The target is the addiction module antidote protein of the HigA family, from Pseudomonadota.

Target sequence: MMNGNPLLAGLPPVHPGAILREDILPGVDLPKTEVARRLGVSRQTLYDLLDQKQPVTPQMALRLGRLFGNSAEFWANLQRDFDLRTLEVSMAAELAAIEPVAA

Starting minibinder sequence: GDEAQAARRAMTPAKKRFVRALYIFDMGLKTAQSPKDRKRAHDLLYGIVKKILAKLKAAGKPEDQERIALLKEMLAIMEANP

Predicted starting complex, target first:
């Protein structure tokens, strides 16, 4: 659960690849092949991220931060939050079986 | 469960953009590396939220009432944390 902003509670998680595809790249007047080249990654690596088939790795977060001017933490934290919120759902029964030490 | 999953699948492109905008600006505030960057992210989000809220209120559609309530709450939080 994202800390400190109630507006995000109950909203579906957002993969950073969607943010890159829908919110960053349309404002950048470069074809995707040139973006991949500037990032120093293959076109397939970029396409897999844009299609949400691959995570933003720490290495990719650094590349994206450098190219687009966000911090690396912006990208890495978005991916971490997406992973945690997704896993909370898929692991719900497994997590419920863990007894907190304070209980 | 099923209704939450159906709601996610039924999200309009405009609502998807709104949700992404919230994540973008919230994370931008959390990871801002200077007071100037924080203020820029805050002011941009504030303006976007105000504009969207005004548009939804003028349209007056019943299906937008949850979005209106969320936007009002967001504005209140942002005004308390300039």
């Amino acid at each position: 659960m994202m800390n400190g902003n109630p507006l995000l509670a109950g909203l579906p998680p957002v993969h950073p690849g969607a943010i890159l595809r829908e919110d960053i790249l349309p404002g950048v007047d470069l074809p995707k092949t040139e973006v991949a080249r500037r990032l120093g990654v293959s076109r397939q690596t970029l396409y897999d991220l844009l299609d949400q088939k691959q995570p933003v790795t720490p290495q990719m977060a650094l590349r994206l931060g450098r190219l687009f001017g966000n911090s690396a933490e912006f990208w890495a934290n978005l991916q971490r939050d997406f992973d945690l919120r997704t896993l909370e759902v898929s692991m719900a029964a497994e997590l419920a079986a863990i007894e907190p030490v304070a209980a | 469960g099923d209704e939450a999953q159906a709601a996610r699948r039924a999200m309009t492109p405009a609502k998807k953009r709104f949700v992404r905008a919230l994540y973008i600006f919230d994370m931008g505030l959390k990871t801002a590396q200077s007071p100037k960057d924080r203020k820029r992210a805050h002011d941009l989000l504030y303006g976007i939220v105000k504009k969207i809220l005004a548009k939804l209120k003028a349209a007056g559609k019943p299906e937008d009432q949850e979005r209106i309530a969320l936007l009002k709450e967001m504005l209140a939080i942002m005004e308390a944390n300039p």

All structures and binding effects described here are computed predictions, not measurements.

## Step 1: Ala41 to Asn

Binder Ala41, in helix 3, has no steady contact with the target and is changed to Asn. Computed binding goes up sharply, and this variant becomes the template, the design on which further substitutions are made. Asn41 hydrogen-bonds to target Asn70. The pose shifts, giving binder Arg20 a salt bridge to target Glu22 and binder Tyr23 a hydrogen bond to target Asp81 in place of one to the Pro12 backbone. The new amide probably helps anchor helix 3 in this arrangement.

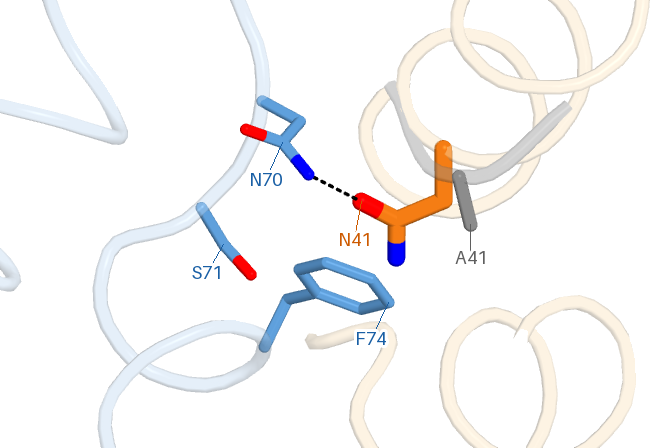
Ala41 to Asn near target Asn70, Ser71 and Phe74, with the old binder overlaid on the new pose, the old side chain gray, the new one orange and target residues blue. Each close-up shows one of several predicted models, with close polar atoms joined by dashes; the text counts only contacts that most of the models share.

## Step 2: Ile48 to Gln and Lys51 to Arg

Two helix 3 residues change: Ile48, which rests against target Ile24 and Gly27, becomes Gln, and Lys51, which touches target Gly27 and forms a salt bridge with Asp29, becomes Arg. The calculation strongly disfavors the pair, and the template is kept. Neither new side chain holds a steady contact, and the pose shifts. Lost nonpolar packing, lost charge pairing or both could be responsible.

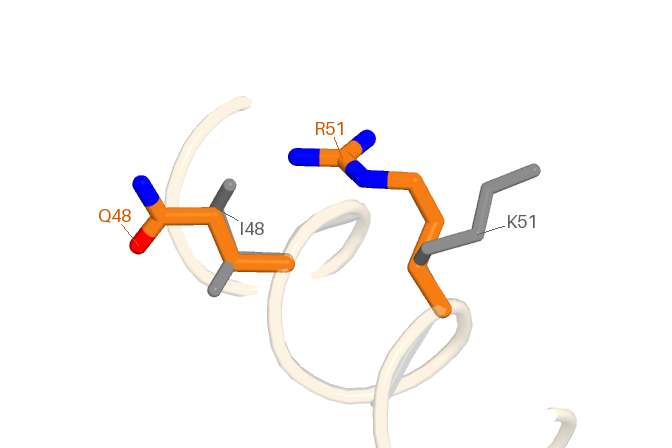
Ile48 to Gln and Lys51 to Arg, with the old binder overlaid on the new pose.

## Step 3: Ile52 to Phe

Ile52 in helix 3 lies against the target loop at Pro26 and Gly27. With Phe in its place, computed binding goes down, so Ile stays. The ring touches the same residues, but binder Lys55 loses its hydrogen bond to the Pro26 backbone. The bulkier side chain may disturb the close fit between helix and loop.

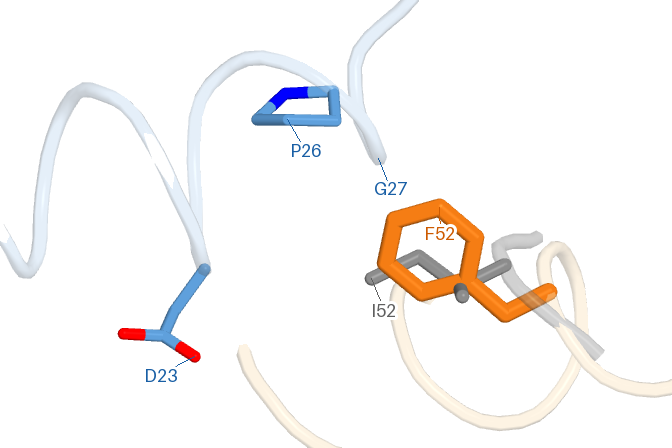
Ile52 to Phe, with target Asp23, Pro26 and Gly27.

## Step 4: Asp37 to Phe

Phe replaces Asp37, a helix 3 residue that hydrogen-bonds to target Ser71. Computed binding falls steeply, and the substitution is dropped. Phe37 leans on target Asn70 in a shifted pose that lacks the salt bridge from binder Arg20 to target Glu22. The ring cannot reproduce the hydrogen bond to Ser71, which may help position the helix.

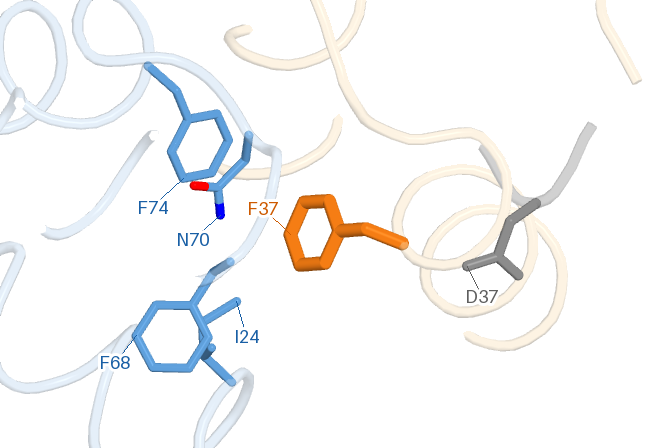
Asp37 to Phe near target Ile24, Phe68, Asn70 and Phe74, with the old binder overlaid on the new pose.

## Step 5: Asp37 to Pro

The same binder Asp37, the partner of target Ser71, is changed to Pro. This variant is strongly disfavored by the calculation, and Asp remains. Pro37 only grazes target Gly69, and the pose shifts again. Proline may strain the helix, but the similar result with Phe suggests that losing the polar side chain is the shared cause.

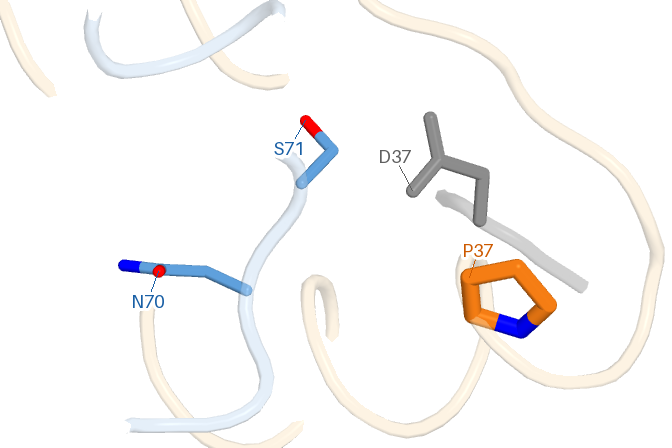
Ast position 37, Asp to Pro is shown with target Asn70 and Ser71.

## Step 6: Gln33 to Tyr

Gln33, in the loop between binder helices 2 and 3, touches target Glu73 and is changed to Tyr. A large drop in computed binding follows, leaving the template as it is. Tyr33 finds no steady partner, and the binder moves, losing its links to target Glu22 and Asp81. A flexible amide may fit beside Glu73 more easily than a rigid ring does.

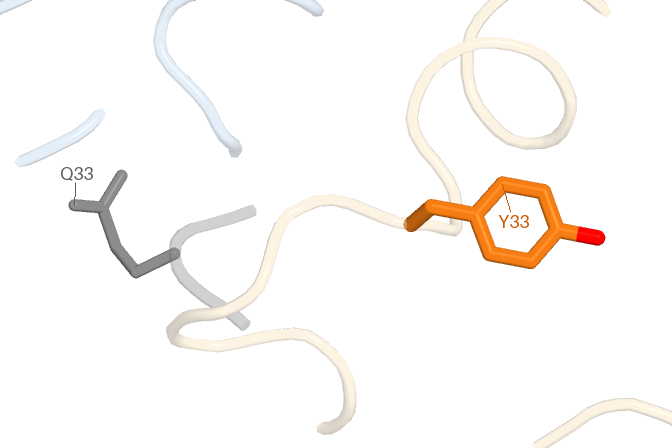
Gln33 to Tyr, with the old binder overlaid on the new pose.

## Step 7: Val19 to Ile and Asp26 to Arg

In helix 2, Val19, which contacts target Leu7 and Leu11, becomes Ile, while Asp26, which just brushes target Met2, becomes Arg. Computed binding is essentially unchanged, and neither substitution is kept. Ile19 meets target Leu8 and Leu11, and Arg26 lies against target Met2 and Leu7. Unless opposing effects cancel, position 19 accepts a larger aliphatic group and position 26 does not need a negative charge.

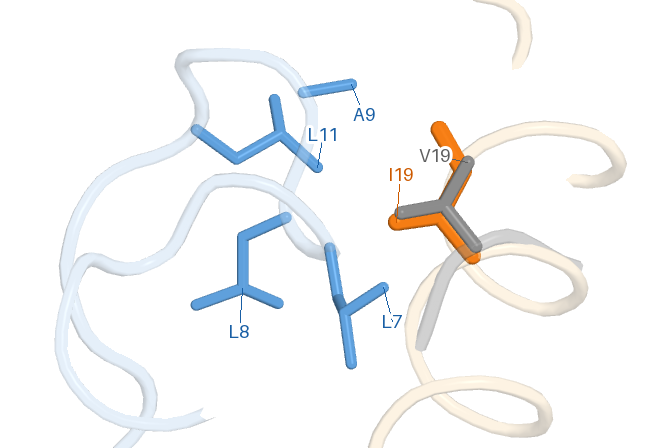
Val19 to Ile, with target Leu7, Leu8, Ala9 and Leu11.

## Step 8: Val19 to Leu

Binder Val19, still against target Leu7 and Leu11, is now changed on its own to Leu. The calculation shows no clear preference, so Val stays. Leu19 touches the same leucines. This nonpolar patch appears to be served about equally by different branched aliphatic side chains.

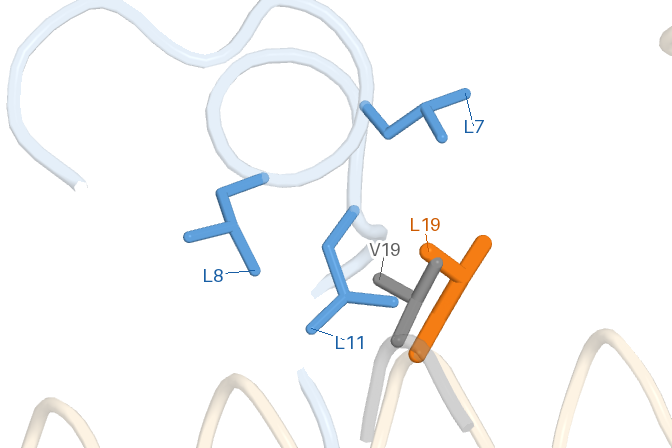
Val19 to Leu, with target Leu7, Leu8 and Leu11.

## Step 9: Leu44 to Trp

Leu44 in helix 3 sits against target Phe68 and is replaced by Trp. Computed binding holds about level, and the template keeps Leu. Trp44 reaches target Ile24, Phe68, Asn70, Phe74 and Trp75 and hydrogen-bonds to the Phe68 backbone. Elsewhere, binder Tyr23 and Met27 lose packing against target Asp81, and binder Gln33 leaves target Glu73. These losses may offset the fuller occupation of the aromatic patch.

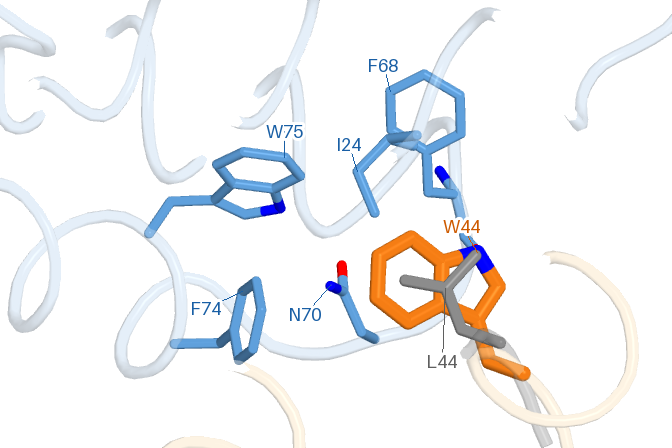
Leu44 to Trp, with target Ile24, Phe68, Asn70, Phe74 and Trp75.

## Step 10: Tyr23 to Ile and Asn81 to Trp

Tyr23 in helix 2, which contacts target Leu11, Ile19 and Leu78 and hydrogen-bonds to Asp81, becomes Ile. Binder Asn81, in the terminal loop and without steady target contact, becomes Trp. Together they send computed binding far down, and both are discarded. Ile23 touches only target Val14, while Trp81 remains unengaged. Loss of the tyrosine's reach and hydroxyl is the likelier cause, although no variant separates the substitutions.

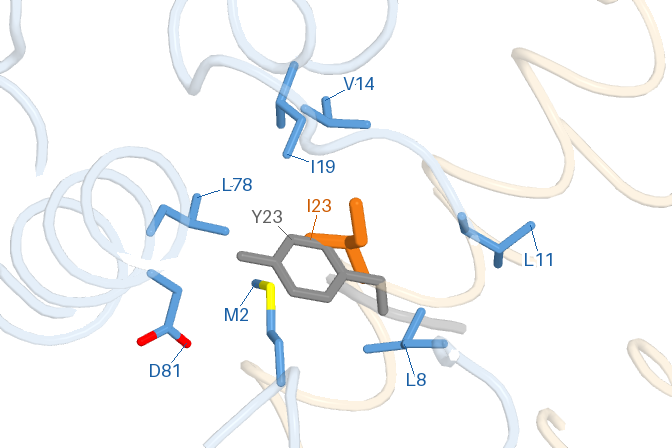
Tyr23 to Ile, with target residues including Leu11, Val14, Ile19, Leu78 and Asp81.

## Step 11: Thr31 to Ser and Ile48 to Val

Thr31 in helix 2, against target Glu73, Phe74 and Asn77, is changed to Ser, and Ile48 in helix 3, against target Ile24 and Gly27, to Val. The calculation favors this variant, which becomes the template. Ser31 stays against Glu73 and Phe74 and now hydrogen-bonds to Asn77, while Val48 retains the contacts of Ile. Binder Asn41 gains hydrogen bonds to the side chain and backbone of target Ser71. Smaller side chains may let the helices settle closer, but neither substitution can be credited alone.

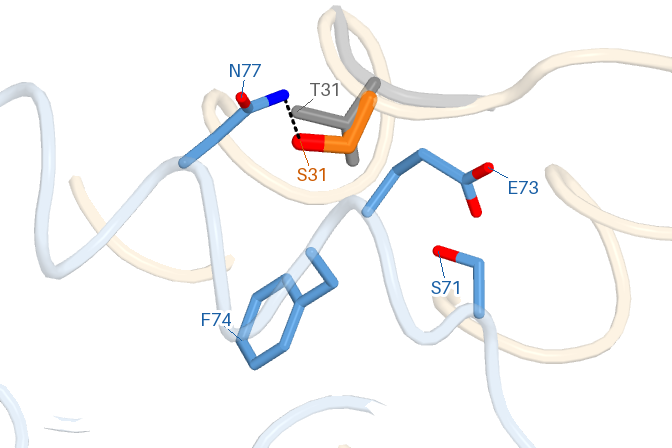
Thr31 to Ser, with target Ser71, Glu73, Phe74 and Asn77.

## Step 12: Asp26 to Glu

Asp26 in helix 2 touches target Met2 and is lengthened to Glu. Computed binding hardly moves, and Asp is retained. Glu26 makes the same contact with the same charge, so the extra methylene seems to reach nothing useful.

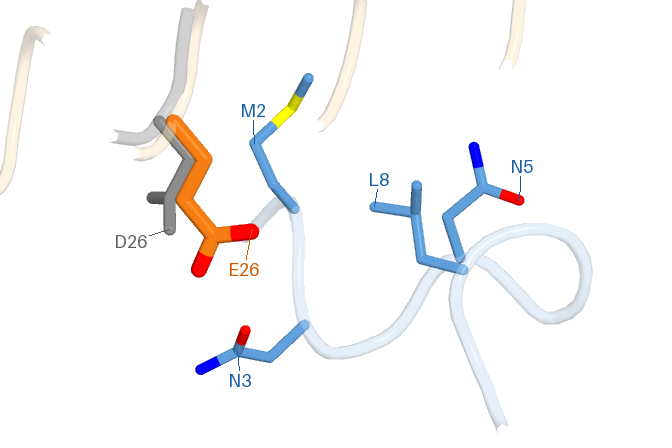
Asp26 to Glu, with target Met2, Asn3, Asn5 and Leu8.

## Step 13: Lys51 to Arg

Lys51 in helix 3, which touches target Gly27 and pairs with Asp29, is changed to Arg, this time alone. Computed binding drops sharply, so Lys stays. Arg51 hydrogen-bonds to the backbone of target Asp23, the Asp29 salt bridge disappears, and the pose shifts. Positive charge is apparently not enough, and the longer, flat-ended Arg may have the wrong geometry here. This substitution could account for the result of step 2, which leaves the effect of Gln48 uncertain.

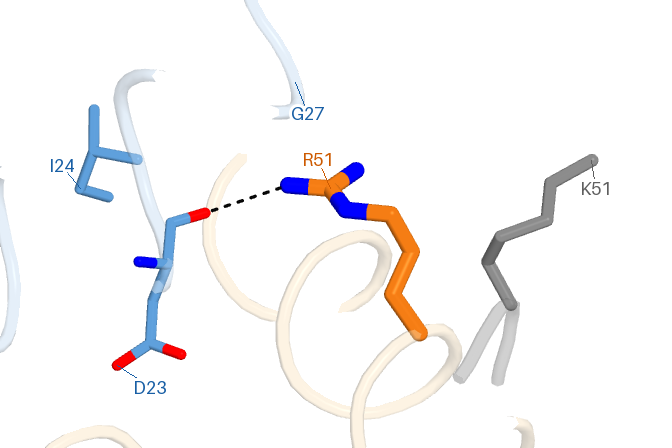
Lys51 to Arg near target Asp23, Ile24 and Gly27, with the old binder overlaid on the new pose.

## Step 14: Ala4 to Glu

Ala4 in helix 1, in glancing contact with target Ala9 and Gly10, becomes Glu. The substitution is neither favored nor disfavored by the calculation and is not adopted. Glu4 has no steady target contact, which suggests that this peripheral position contributes little.

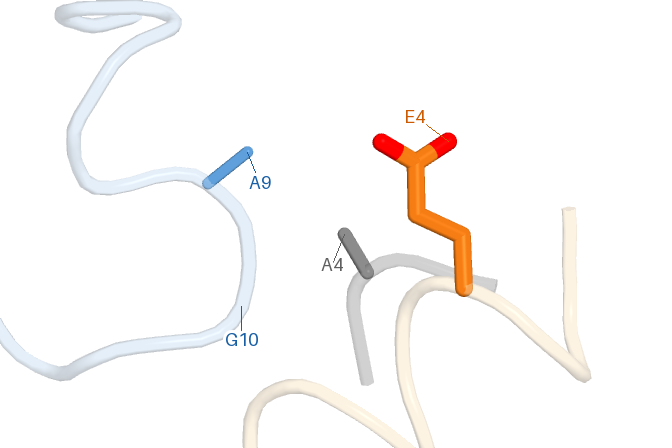
Ala4 to Glu, with target Ala9 and Gly10.

## Step 15: Lys16 to Arg and Asp26 to Ala

In helix 2, Lys16, which skims target Leu11, becomes Arg, and Asp26, which touches target Met2, becomes Ala. Computed binding goes down by a wide margin, and the template stands. Arg16 makes no steady contact, Ala26 meets target Leu8, and binder Asn41 loses its hydrogen bonds to target Ser71. The local contacts do not explain so large an effect, and either substitution may be responsible.

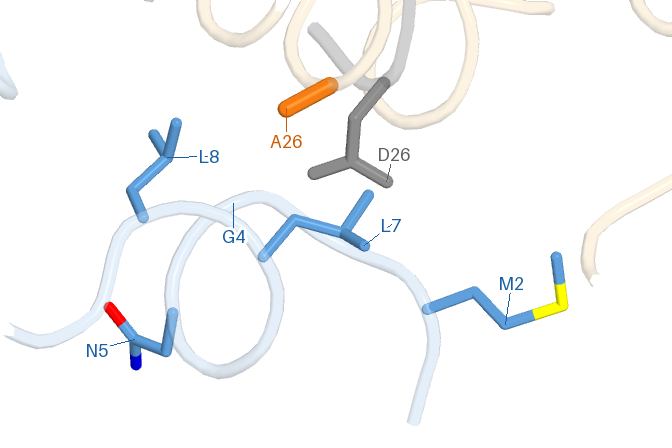
Asp26 to Ala, with target Met2, Gly4, Asn5, Leu7 and Leu8.

## Step 16: Leu44 to Gln

Gln replaces Leu44 of helix 3, which in this template contacts target Phe68 and Asn70. The calculation disfavors the change, and Leu is kept. Gln44 holds no steady contact, and the pose shifts. Since Trp is tolerated here and Gln is not, the patch around Phe68 probably calls for a hydrophobic partner more than for a particular size.

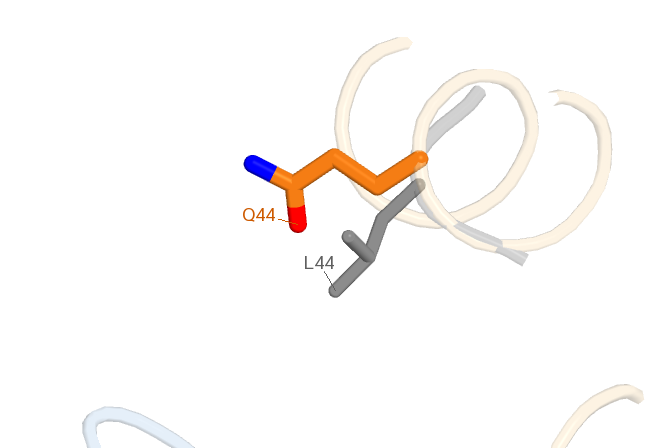
Leu44 to Gln, with the old binder overlaid on the new pose.

## Step 17: Arg8 to Tyr

Arg8 in helix 1 lies along target Gly10 and Leu11 and hydrogen-bonds to the Gly10 backbone. When it is changed to Tyr, computed binding goes up, and the variant becomes the template. Tyr8 gives up the hydrogen bond but covers target Gly10, Leu11 and Pro12. Binder Arg20 gains a hydrogen bond to the backbone of target Ala18, and binder Leu22 meets target Leu7. Aromatic rings often pack well against proline, which plausibly explains the gain.

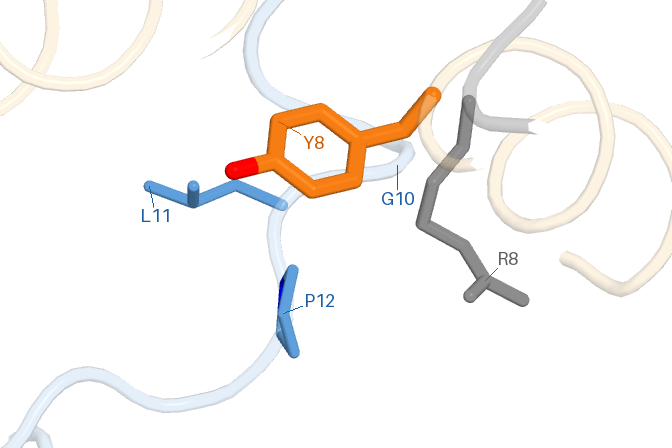
Arg8 to Tyr, with target Gly10, Leu11 and Pro12.

## Step 18: Ile24 to Leu

Binder Ile24 in helix 2, which contacts target Ile19, Asp23 and Phe74, is changed to Leu. There is little difference in computed binding, so Ile remains. Leu24 keeps Ile19 and Asp23 and trades Phe74 for target Leu78, apparently an even exchange of nonpolar surface.

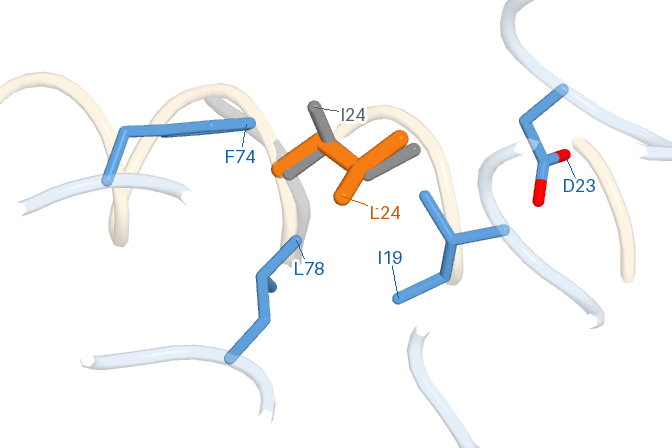
Ile24 to Leu, with target Ile19, Asp23, Phe74 and Leu78.

## Step 19: Arg17 to Lys

Arg17 in helix 2 donates a hydrogen bond to the backbone of target Glu22 and is replaced by Lys. Computed binding stays about the same, and the template is unchanged. Lys17 makes the same bond, so either basic side chain seems adequate.

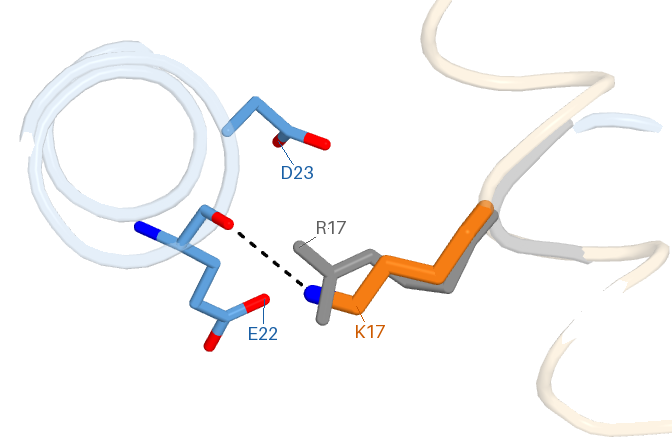
Arg17 to Lys, with target Glu22 and Asp23.

## The best design and what the predictions favor

The best design is the template from step 17, with computed binding far above that of the start. It carries Arg8 to Tyr, Thr31 to Ser, Ala41 to Asn and Ile48 to Val.

Final sequence: GDEAQAAYRAMTPAKKRFVRALYIFDMGLKSAQSPKDRKRNHDLLYGVVKKILAKLKAAGKPEDQERIALLKEMLAIMEANP

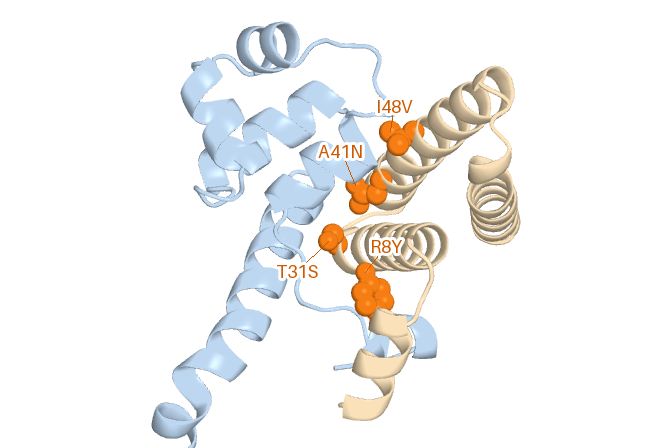
The whole final complex, with the target pale blue, the binder pale orange and the side chains that differ from the start as orange spheres.

The predictions favor a binder that covers the target's nonpolar surface with helices 2 and 3 and holds its position through polar contacts. On helix 2, aliphatic residues at 19 and 24, together with Tyr23 and Met27, cover target Leu7, Leu11, Ile19, Phe74 and Leu78. Binder Arg20 pairs with target Glu22 and Asp23, Tyr23 hydrogen-bonds to target Asp81, and a small hydroxyl side chain at 31 reaches target Asn77. On helix 1, Tyr is favored over Arg at position 8, beside target Pro12.

On helix 3, the calculation favors Asp37 and Asn41 facing target Asn70 and Ser71, and a hydrophobic residue at 44 against target Phe68. Compact aliphatic residues at 48 and 52 suit the target loop around Gly27, with Lys at 51 for target Asp29.

The substitutions predicted to weaken binding on their own, and so best avoided, are Tyr at binder position 33, Phe or Pro at 37, Gln at 44, Arg at 51 and Phe at 52. Most of them shift the pose and break the salt bridge from binder Arg20 to target Glu22. Ile at 23, Gln at 48, Arg at 16, Ala at 26 and Trp at 81 appear only in disfavored pairs, so their individual effects are unresolved. Positions 4, 17, 19 and 24 tolerate the substitutions tried, and Trp at 44 shows that touching more of the target need not raise computed binding.